# Substitution by substitution: an antibody against a winged helix-turn-helix regulator

The target is a winged helix-turn-helix transcriptional regulator from the TACK group, or possibly one domain of it: MVKLNKTDEKIVNTLKEAKKALTLQELADLTGEPSKKIFRSLRKLFENEIVSTQARKYSLLFEDLKAIKTKLASKGEEPDV

The starting antibody Fv, numbered sequentially along each chain: VH: QVQLVQSGAEVKKPGSSVKVSCKASGGTVDDFAISWVRQAPGQGLEWMGWILLIVKKTNYAQKFQGRVIITADESSNTAYMELNSLKSEDTAVYYCAKGPSKQDVDVSLLGMSRLEIWGQGTMVTVSS VL: DIVLTQTPLSLPVSLGDQASISCRSSQSVLKSDGITELHWYLQKPGQSPKLLIYKVSNRFSGVPDRFSGSGSGTDFTLKISRVEAEDLGVYFCSQSELKTRFTFGAGTKLELK

A model of the two together, with the target as the first chain:
Amino acid sequence: MVKLNKTDEKIVNTLKEAKKALTLQELADLTGEPSKKIFRSLRKLFENEIVSTQARKYSLLFEDLKAIKTKLASKGEEPDV
Amino acid sequence: QVQLVQSGAEVKKPGSSVKVSCKASGGTVDDFAISWVRQAPGQGLEWMGWILLIVKKTNYAQKFQGRVIITADESSNTAYMELNSLKSEDTAVYYCAKGPSKQDVDVSLLGMSRLEIWGQGTMVTVSS
Amino acid sequence: DIVLTQTPLSLPVSLGDQASISCRSSQSVLKSDGITELHWYLQKPGQSPKLLIYKVSNRFSGVPDRFSGSGSGTDFTLKISRVEAEDLGVYFCSQSELKTRFTFGAGTKLELK
């Protein structure tokens, strides 16, 4: 089961509050996290279908953190490859 | 401004291994993917694999799976490609090449985008 | 794997000619996000390949505007409006995709008549 770390949750909450797509640098500035950590988290969130990307901006595919945790719990219950 | 400088030419016997180095300057090796591409004499380009050190991930072409090992060392700013069980058909020039920096592409594309800067190439000759 | 077929394999020219090189893929290289990772490289004699065009039509830094790329789906073209001596060499198209590994076309040799 994929678990969100603190950086992942900061990114999700920041994207929810912004109500628009943000760049990697905007997320780094708003979260106070180094860009390297933001990159790792964004790639993880993208690979798990939590965020989408267009033109180096990132947005949520879900309404909030609660919805995301629900998806991740069901994904760990054997989604098809 | 990034430059990639590779180790010198090698002559190897069949069944042995080779390890080619690729030292980066003007940038750090964890900021972009490093790909390895080879070119046999008079032939085209063949992608072997890449390393994306920032996420500690490698990706190998199926043809080389099990024979190639791509690594990188952040402290020396150097990537390496090791090819095992060498055969005469492995005689080629081996290139390292960098993809875009992590700030210049979507997170999904780092490692899967254009090869912006190439090393000078390393000739590896496999002969009896 | 996606196969890239370049035509012609050899393109003899005079300096000042227009040149056109084709790259055809065995399946669409358009990703679900609308991005097409189709690139062009030039390998001059005795040198490493150098990036010319990325994502179909974008010139890389330092590449003259006489180079242009176009195409979509499976059919892509590199054009040189006025061939100069420094343009001679072998041109490769390449593609990359999230699930598919990098592949290259066989190359097109641009050479003097």

All structures and binding effects here are model predictions, so experiments might show something different.

## Step 1

Could heavy D30→G, I54→L, K57→R and D104→Y boost affinity? No, they are predicted to reduce it.

Glycine cannot keep heavy D30's salt bridge to target K36, and leucine reshapes a side chain resting on target K36 and F39. The variant has no reliable placement, so the cause is uncertain.

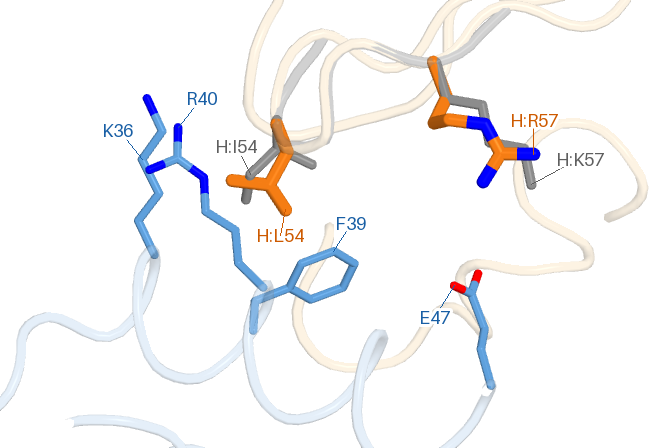
Heavy I54→L and K57→R overlaid on the earlier pose, with old side chains gray, new ones orange, and target K36, F39, R40 and E47 blue. Each close-up shows one of several predicted models, with close polar atoms joined by dashes; only those that persist from model to model count as bonds in the text.

## Step 2

What's the verdict on heavy D104→E and D106→E? Unfavorable: weaker predicted binding.

Heavy D104 only grazes target R56, whereas heavy D106 hydrogen-bonds to target T53 and the R56 backbone. Glutamate may be too long for those bonds, though no dependable structure confirms it.

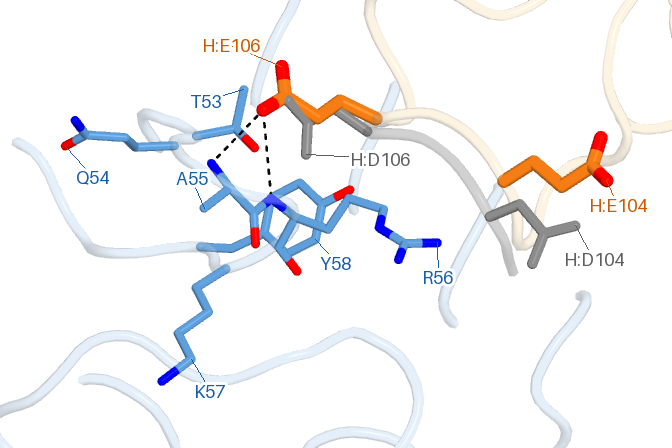
Heavy D106→E and D104→E beside target T53 through Y58.

## Step 3

Can I make heavy A33→L, I54→V, S108→G and L110→F without losing binding? No, binding is expected to drop.

Heavy I54 and L110 lie against target F39, and heavy S108 against target F46. Resizing all three may spoil the fit, but the new contacts are unresolved.

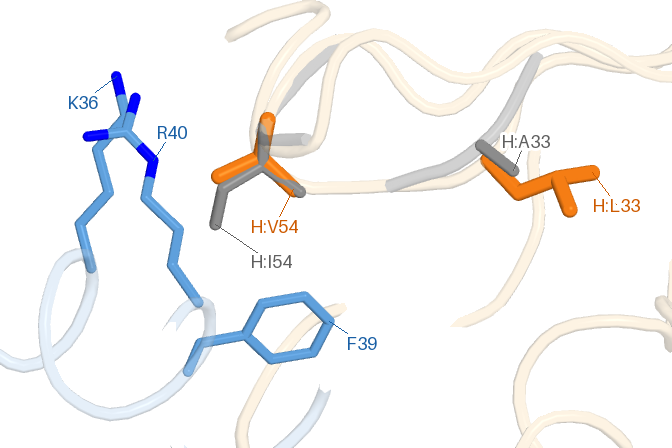
Heavy I54→V and A33→L overlaid on the earlier pose, near target K36, F39 and R40.

## Step 4

How do heavy D30→G and I54→Y change binding? They erode it in the model.

The salt bridge to target K36 again loses its acid, and tyrosine may be too bulky for isoleucine's place. Without a trustworthy pose, both explanations remain guesses.

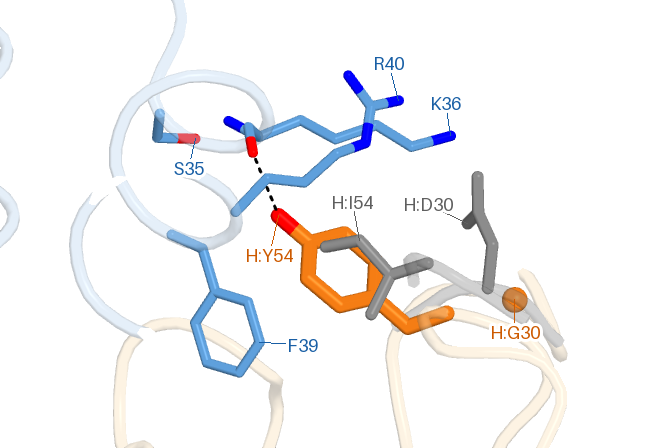
Heavy I54→Y and D30→G with target S35, K36, F39 and R40.

## Step 5

Could heavy K102→F and light D33→N strengthen binding? Yes, the predicted gain is large, and this becomes the incumbent, the design that later steps build on.

Lysine touched only target F39, while phenylalanine nestles against L24, S35, K36 and F39. Heavy D30 and D31 gain salt bridges to target R40 and K36 respectively, and heavy V107 reaches target F46. Light N33 merely brushes target Q54, so burying the aromatic ring is the likelier cause, although neither substitution is tested alone.

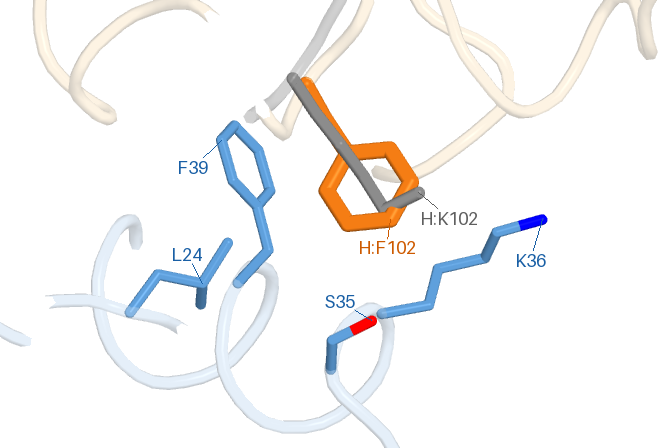
Heavy K102→F with target L24, S35, K36 and F39.

## Step 6

What's the verdict on heavy I54→N and D104→E? Unfavorable: computed binding weakens.

Asparagine hydrogen-bonds to target R40 but gives up isoleucine's packing against K36 and F39, probably a poor trade. Heavy D30 also loses its bridge to target R40, while heavy 104 stays peripheral.

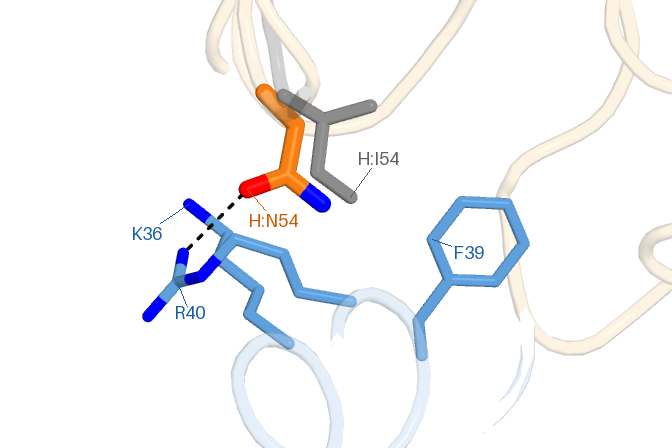
Heavy I54→N with target K36, F39 and R40.

## Step 7

Can I safely introduce heavy D30→N, D104→N, V107→I and S108→L? No, modelled binding falls.

Isoleucine keeps valine's contacts, leucine adds target T53, and heavy N104 makes a backbone hydrogen bond to target R56. However, heavy N30 replaces two salt bridges with a hydrogen bond to target K36, which may outweigh those gains.

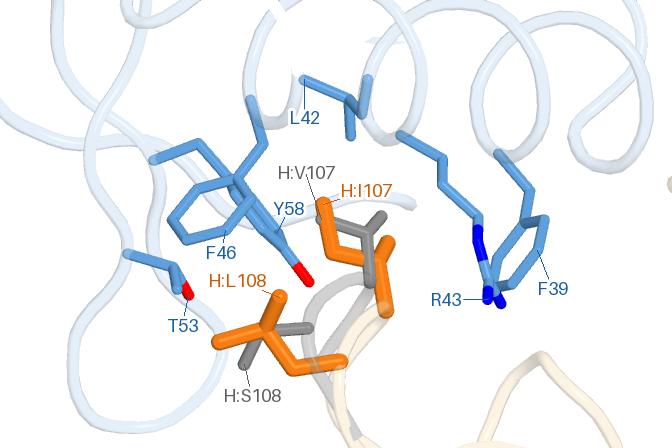
Heavy V107→I and S108→L with target F39, L42, R43, F46, T53 and Y58.

## Step 8

What do heavy F102→D, Q103→W and S108→G, plus light N33→L, do to binding? They are predicted to erode it severely.

No clear pose emerges. A plausible culprit is aspartate, which puts a charge where the ring met hydrophobic target L24 and F39.

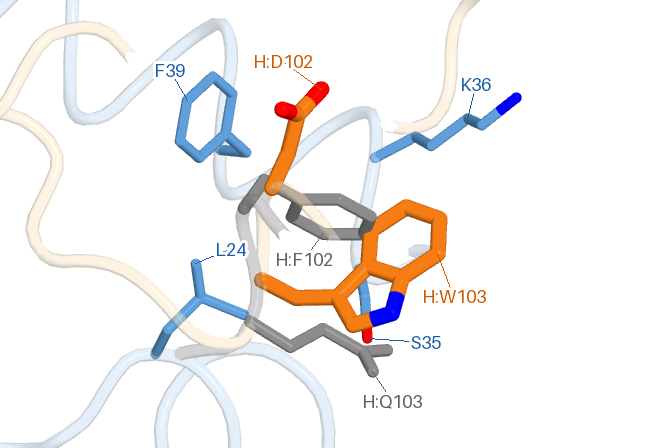
Heavy F102→D and Q103→W with target L24, S35, K36 and F39.

## Step 9

Could heavy D104→E, V107→N and S108→R, with light N33→W, raise affinity? No, they are expected to lower it.

New hydrogen bonds form, but asparagine drops valine's packing against target L42 and F46, and heavy D106 lets go of target T53. Polar bonds seem a poor replacement for hydrophobic contact here.

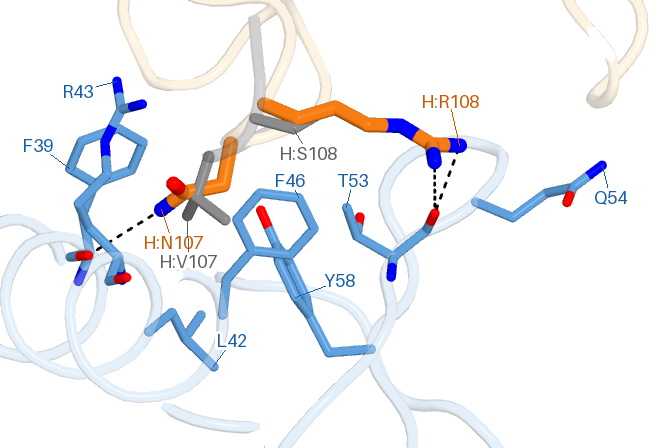
Heavy V107→N and S108→R with target F39, L42, R43, F46, T53 and Y58.

## Step 10

What's the verdict on heavy I54→V, F102→K and S108→T, with light L98→N? Very unfavorable: much weaker predicted binding.

Restoring lysine removes the ring that reached target L24, S35 and K36. That fits step 5, although other positions change too and the variant cannot be placed reliably.

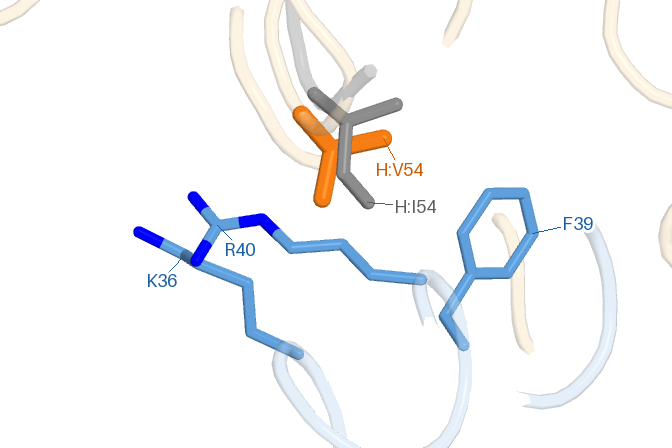
Heavy I54→V with target K36, F39 and R40.

## Step 11

Can I make heavy D30→K, V55→W and S108→N, plus light L98→I, and keep binding intact? No, it drops in the model.

Tryptophan extends valine's contact with target R40 to F39 and R43. But heavy K30 forfeits the bridges to target K36 and R40, which probably repel it, and heavy V107 and L110 lose backbone hydrogen bonds to target R43.

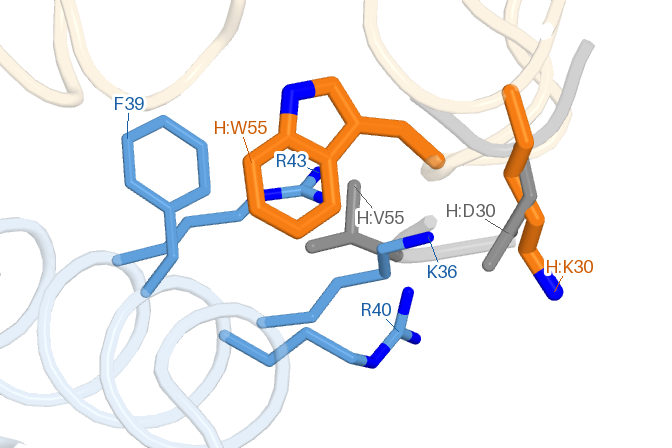
Heavy V55→W and D30→K with target K36, F39, R40 and R43.

## Step 12

How do heavy I54→P and V107→E affect binding? They cut it sharply, the model predicts.

The new geometry is uncertain. Proline may distort a backbone that hydrogen-bonds to target R40, and glutamate brings charge to valine's seat among target F39, L42 and F46.

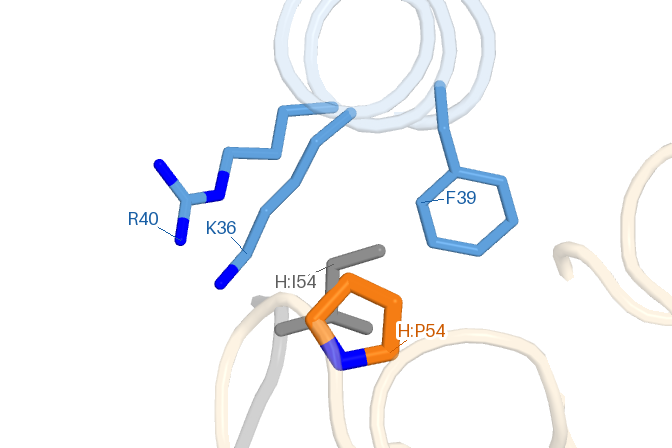
Heavy I54→P with target K36, F39 and R40.

## Step 13

Could heavy K57→D, V105→I and L110→P, with light R101→P, boost affinity? Yes, predicted binding improves, and all four join the incumbent.

Heavy 57 switches its salt bridge from target E47 to R43. Heavy I105 and L52 now press against target F39, perhaps compensating as heavy 110 leaves it. That proline leans on target R43 without leucine's backbone hydrogen bond, so the bond appears dispensable. Light 101 remains off the interface.

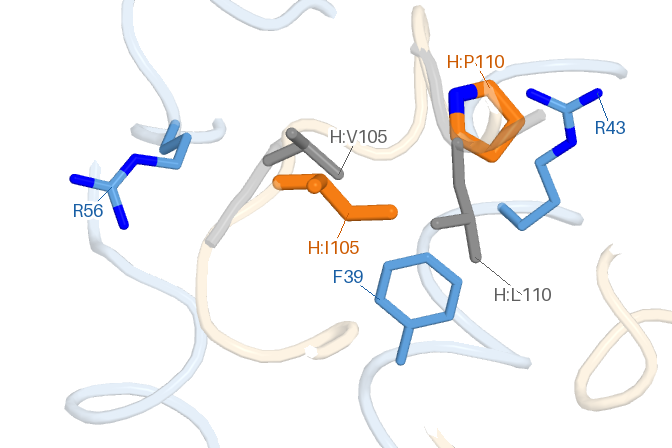
Heavy V105→I and L110→P with target F39, R43 and R56.

## Step 14

What's the verdict on heavy T28→S and S113→Q, with light L98→P and F102→Y? Favorable: stronger computed binding, and all four are kept.

None of these positions consistently touches the target before or after, so contacts don't explain the gain.

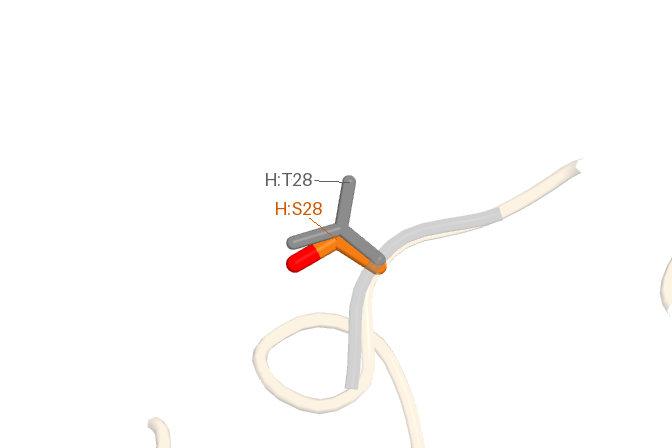
Heavy T28→S, with no target residue close enough to draw.

## Step 15

Can I add heavy V55→E and light S32→T at no cost to binding? No, a steep drop is predicted.

Glutamate gains a salt bridge to target R43 but loses valine's contact with R40. Heavy D30's bridge to target R40 and heavy Q103's hydrogen bond to target R56 also disappear. Light T32 only skims target Q54, so charge beside target F39 is the likelier problem.

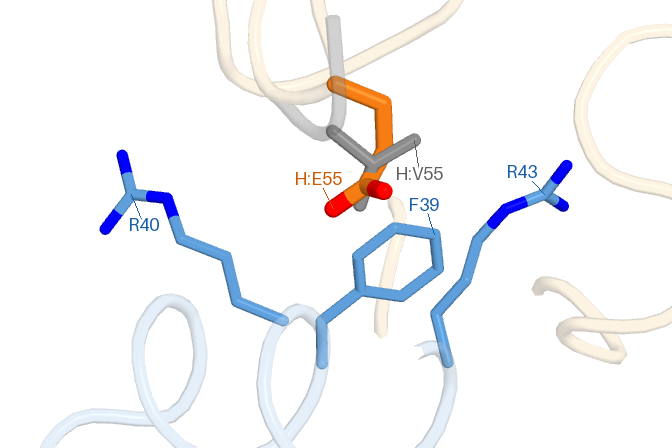
Heavy V55→E with target F39, R40 and R43.

## Step 16

How do heavy D104→L and R114→P change binding? They boost it in the model, and both enter the incumbent.

Heavy D104 had by now formed a salt bridge with target R56, which leucine hardly touches. Heavy P114, like the arginine before it, makes no lasting contact, but heavy L109 newly meets target R43. The gain may come from a better loop shape.

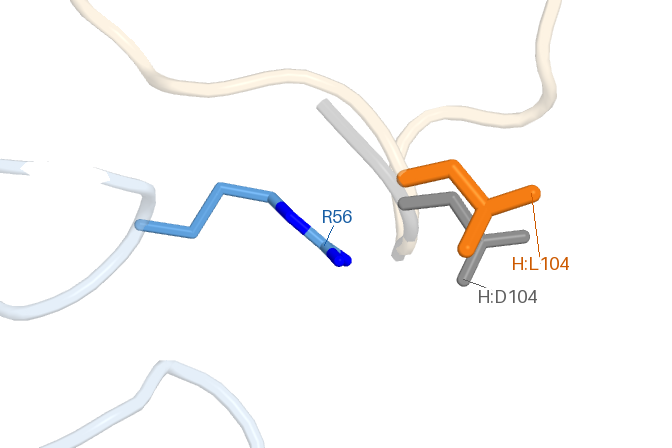
Heavy D104→L with target R56.

## Step 17

Could heavy F102→M and V107→W tighten binding? No, they are expected to weaken it greatly.

Methionine removes the ring beside target F39, and tryptophan probably overfills valine's niche. No credible pose is available to separate these effects.

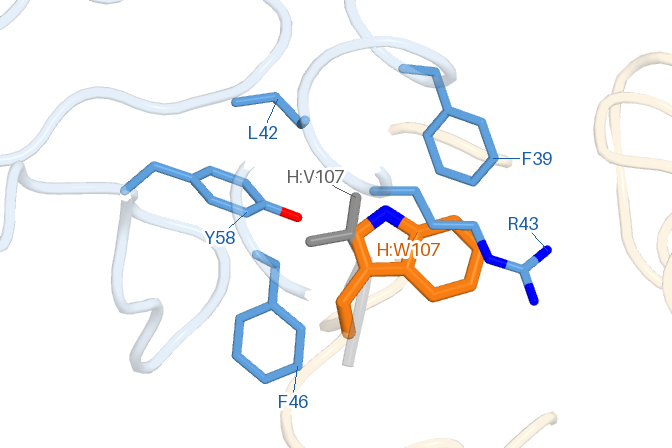
Heavy V107→W with target F39, L42, R43, F46 and Y58.

## What this target wants

The best design combines steps 5, 13, 14 and 16, and is predicted to bind far better than the start: VH: QVQLVQSGAEVKKPGSSVKVSCKASGGSVDDFAISWVRQAPGQGLEWMGWILLIVKDTNYAQKFQGRVIITADESSNTAYMELNSLKSEDTAVYYCAKGPSFQLIDVSLPGMQPLEIWGQGTMVTVSS VL: DIVLTQTPLSLPVSLGDQASISCRSSQSVLKSNGITELHWYLQKPGQSPKLLIYKVSNRFSGVPDRFSGSGSGTDFTLKISRVEAEDLGVYFCSQSEPKTPYTFGAGTKLELK

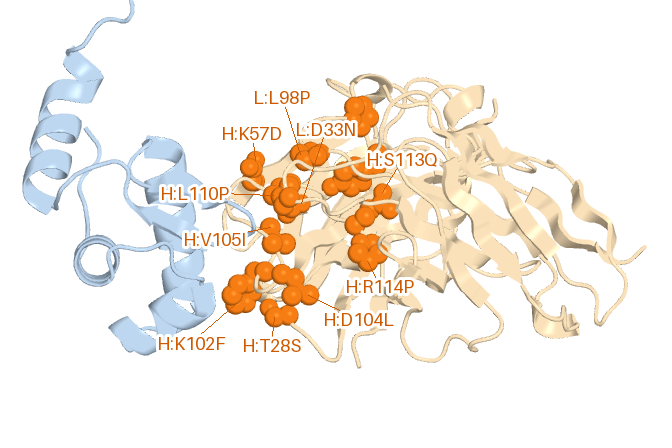
The final complex, with the target pale blue, the binder pale orange, and side chains that differ from the start as orange spheres.

The predictions favor a hydrophobic collar around target F39, supplied by the heavy chain. Phenylalanine suits heavy 102, where it also reaches target L24, and compact valine suits heavy 107, against target L42, F46 and Y58. Heavy L52, I54, V55 and I105 complete the collar.

Around it, they favor short acidic side chains: heavy D30 for target K36 and R40, heavy D31 for target K36, heavy D57 for target R43, and heavy D106 for target T53 and the R56 backbone. Heavy 104 need not be acidic.

They disfavor removing the acid at heavy 30, putting polar or charged residues at heavy 54, 55, 102 or 107, and crowding heavy 107. These lessons are inferred from grouped substitutions, but a pattern recurs: a new hydrogen bond or salt bridge does not seem to repay lost packing at the core.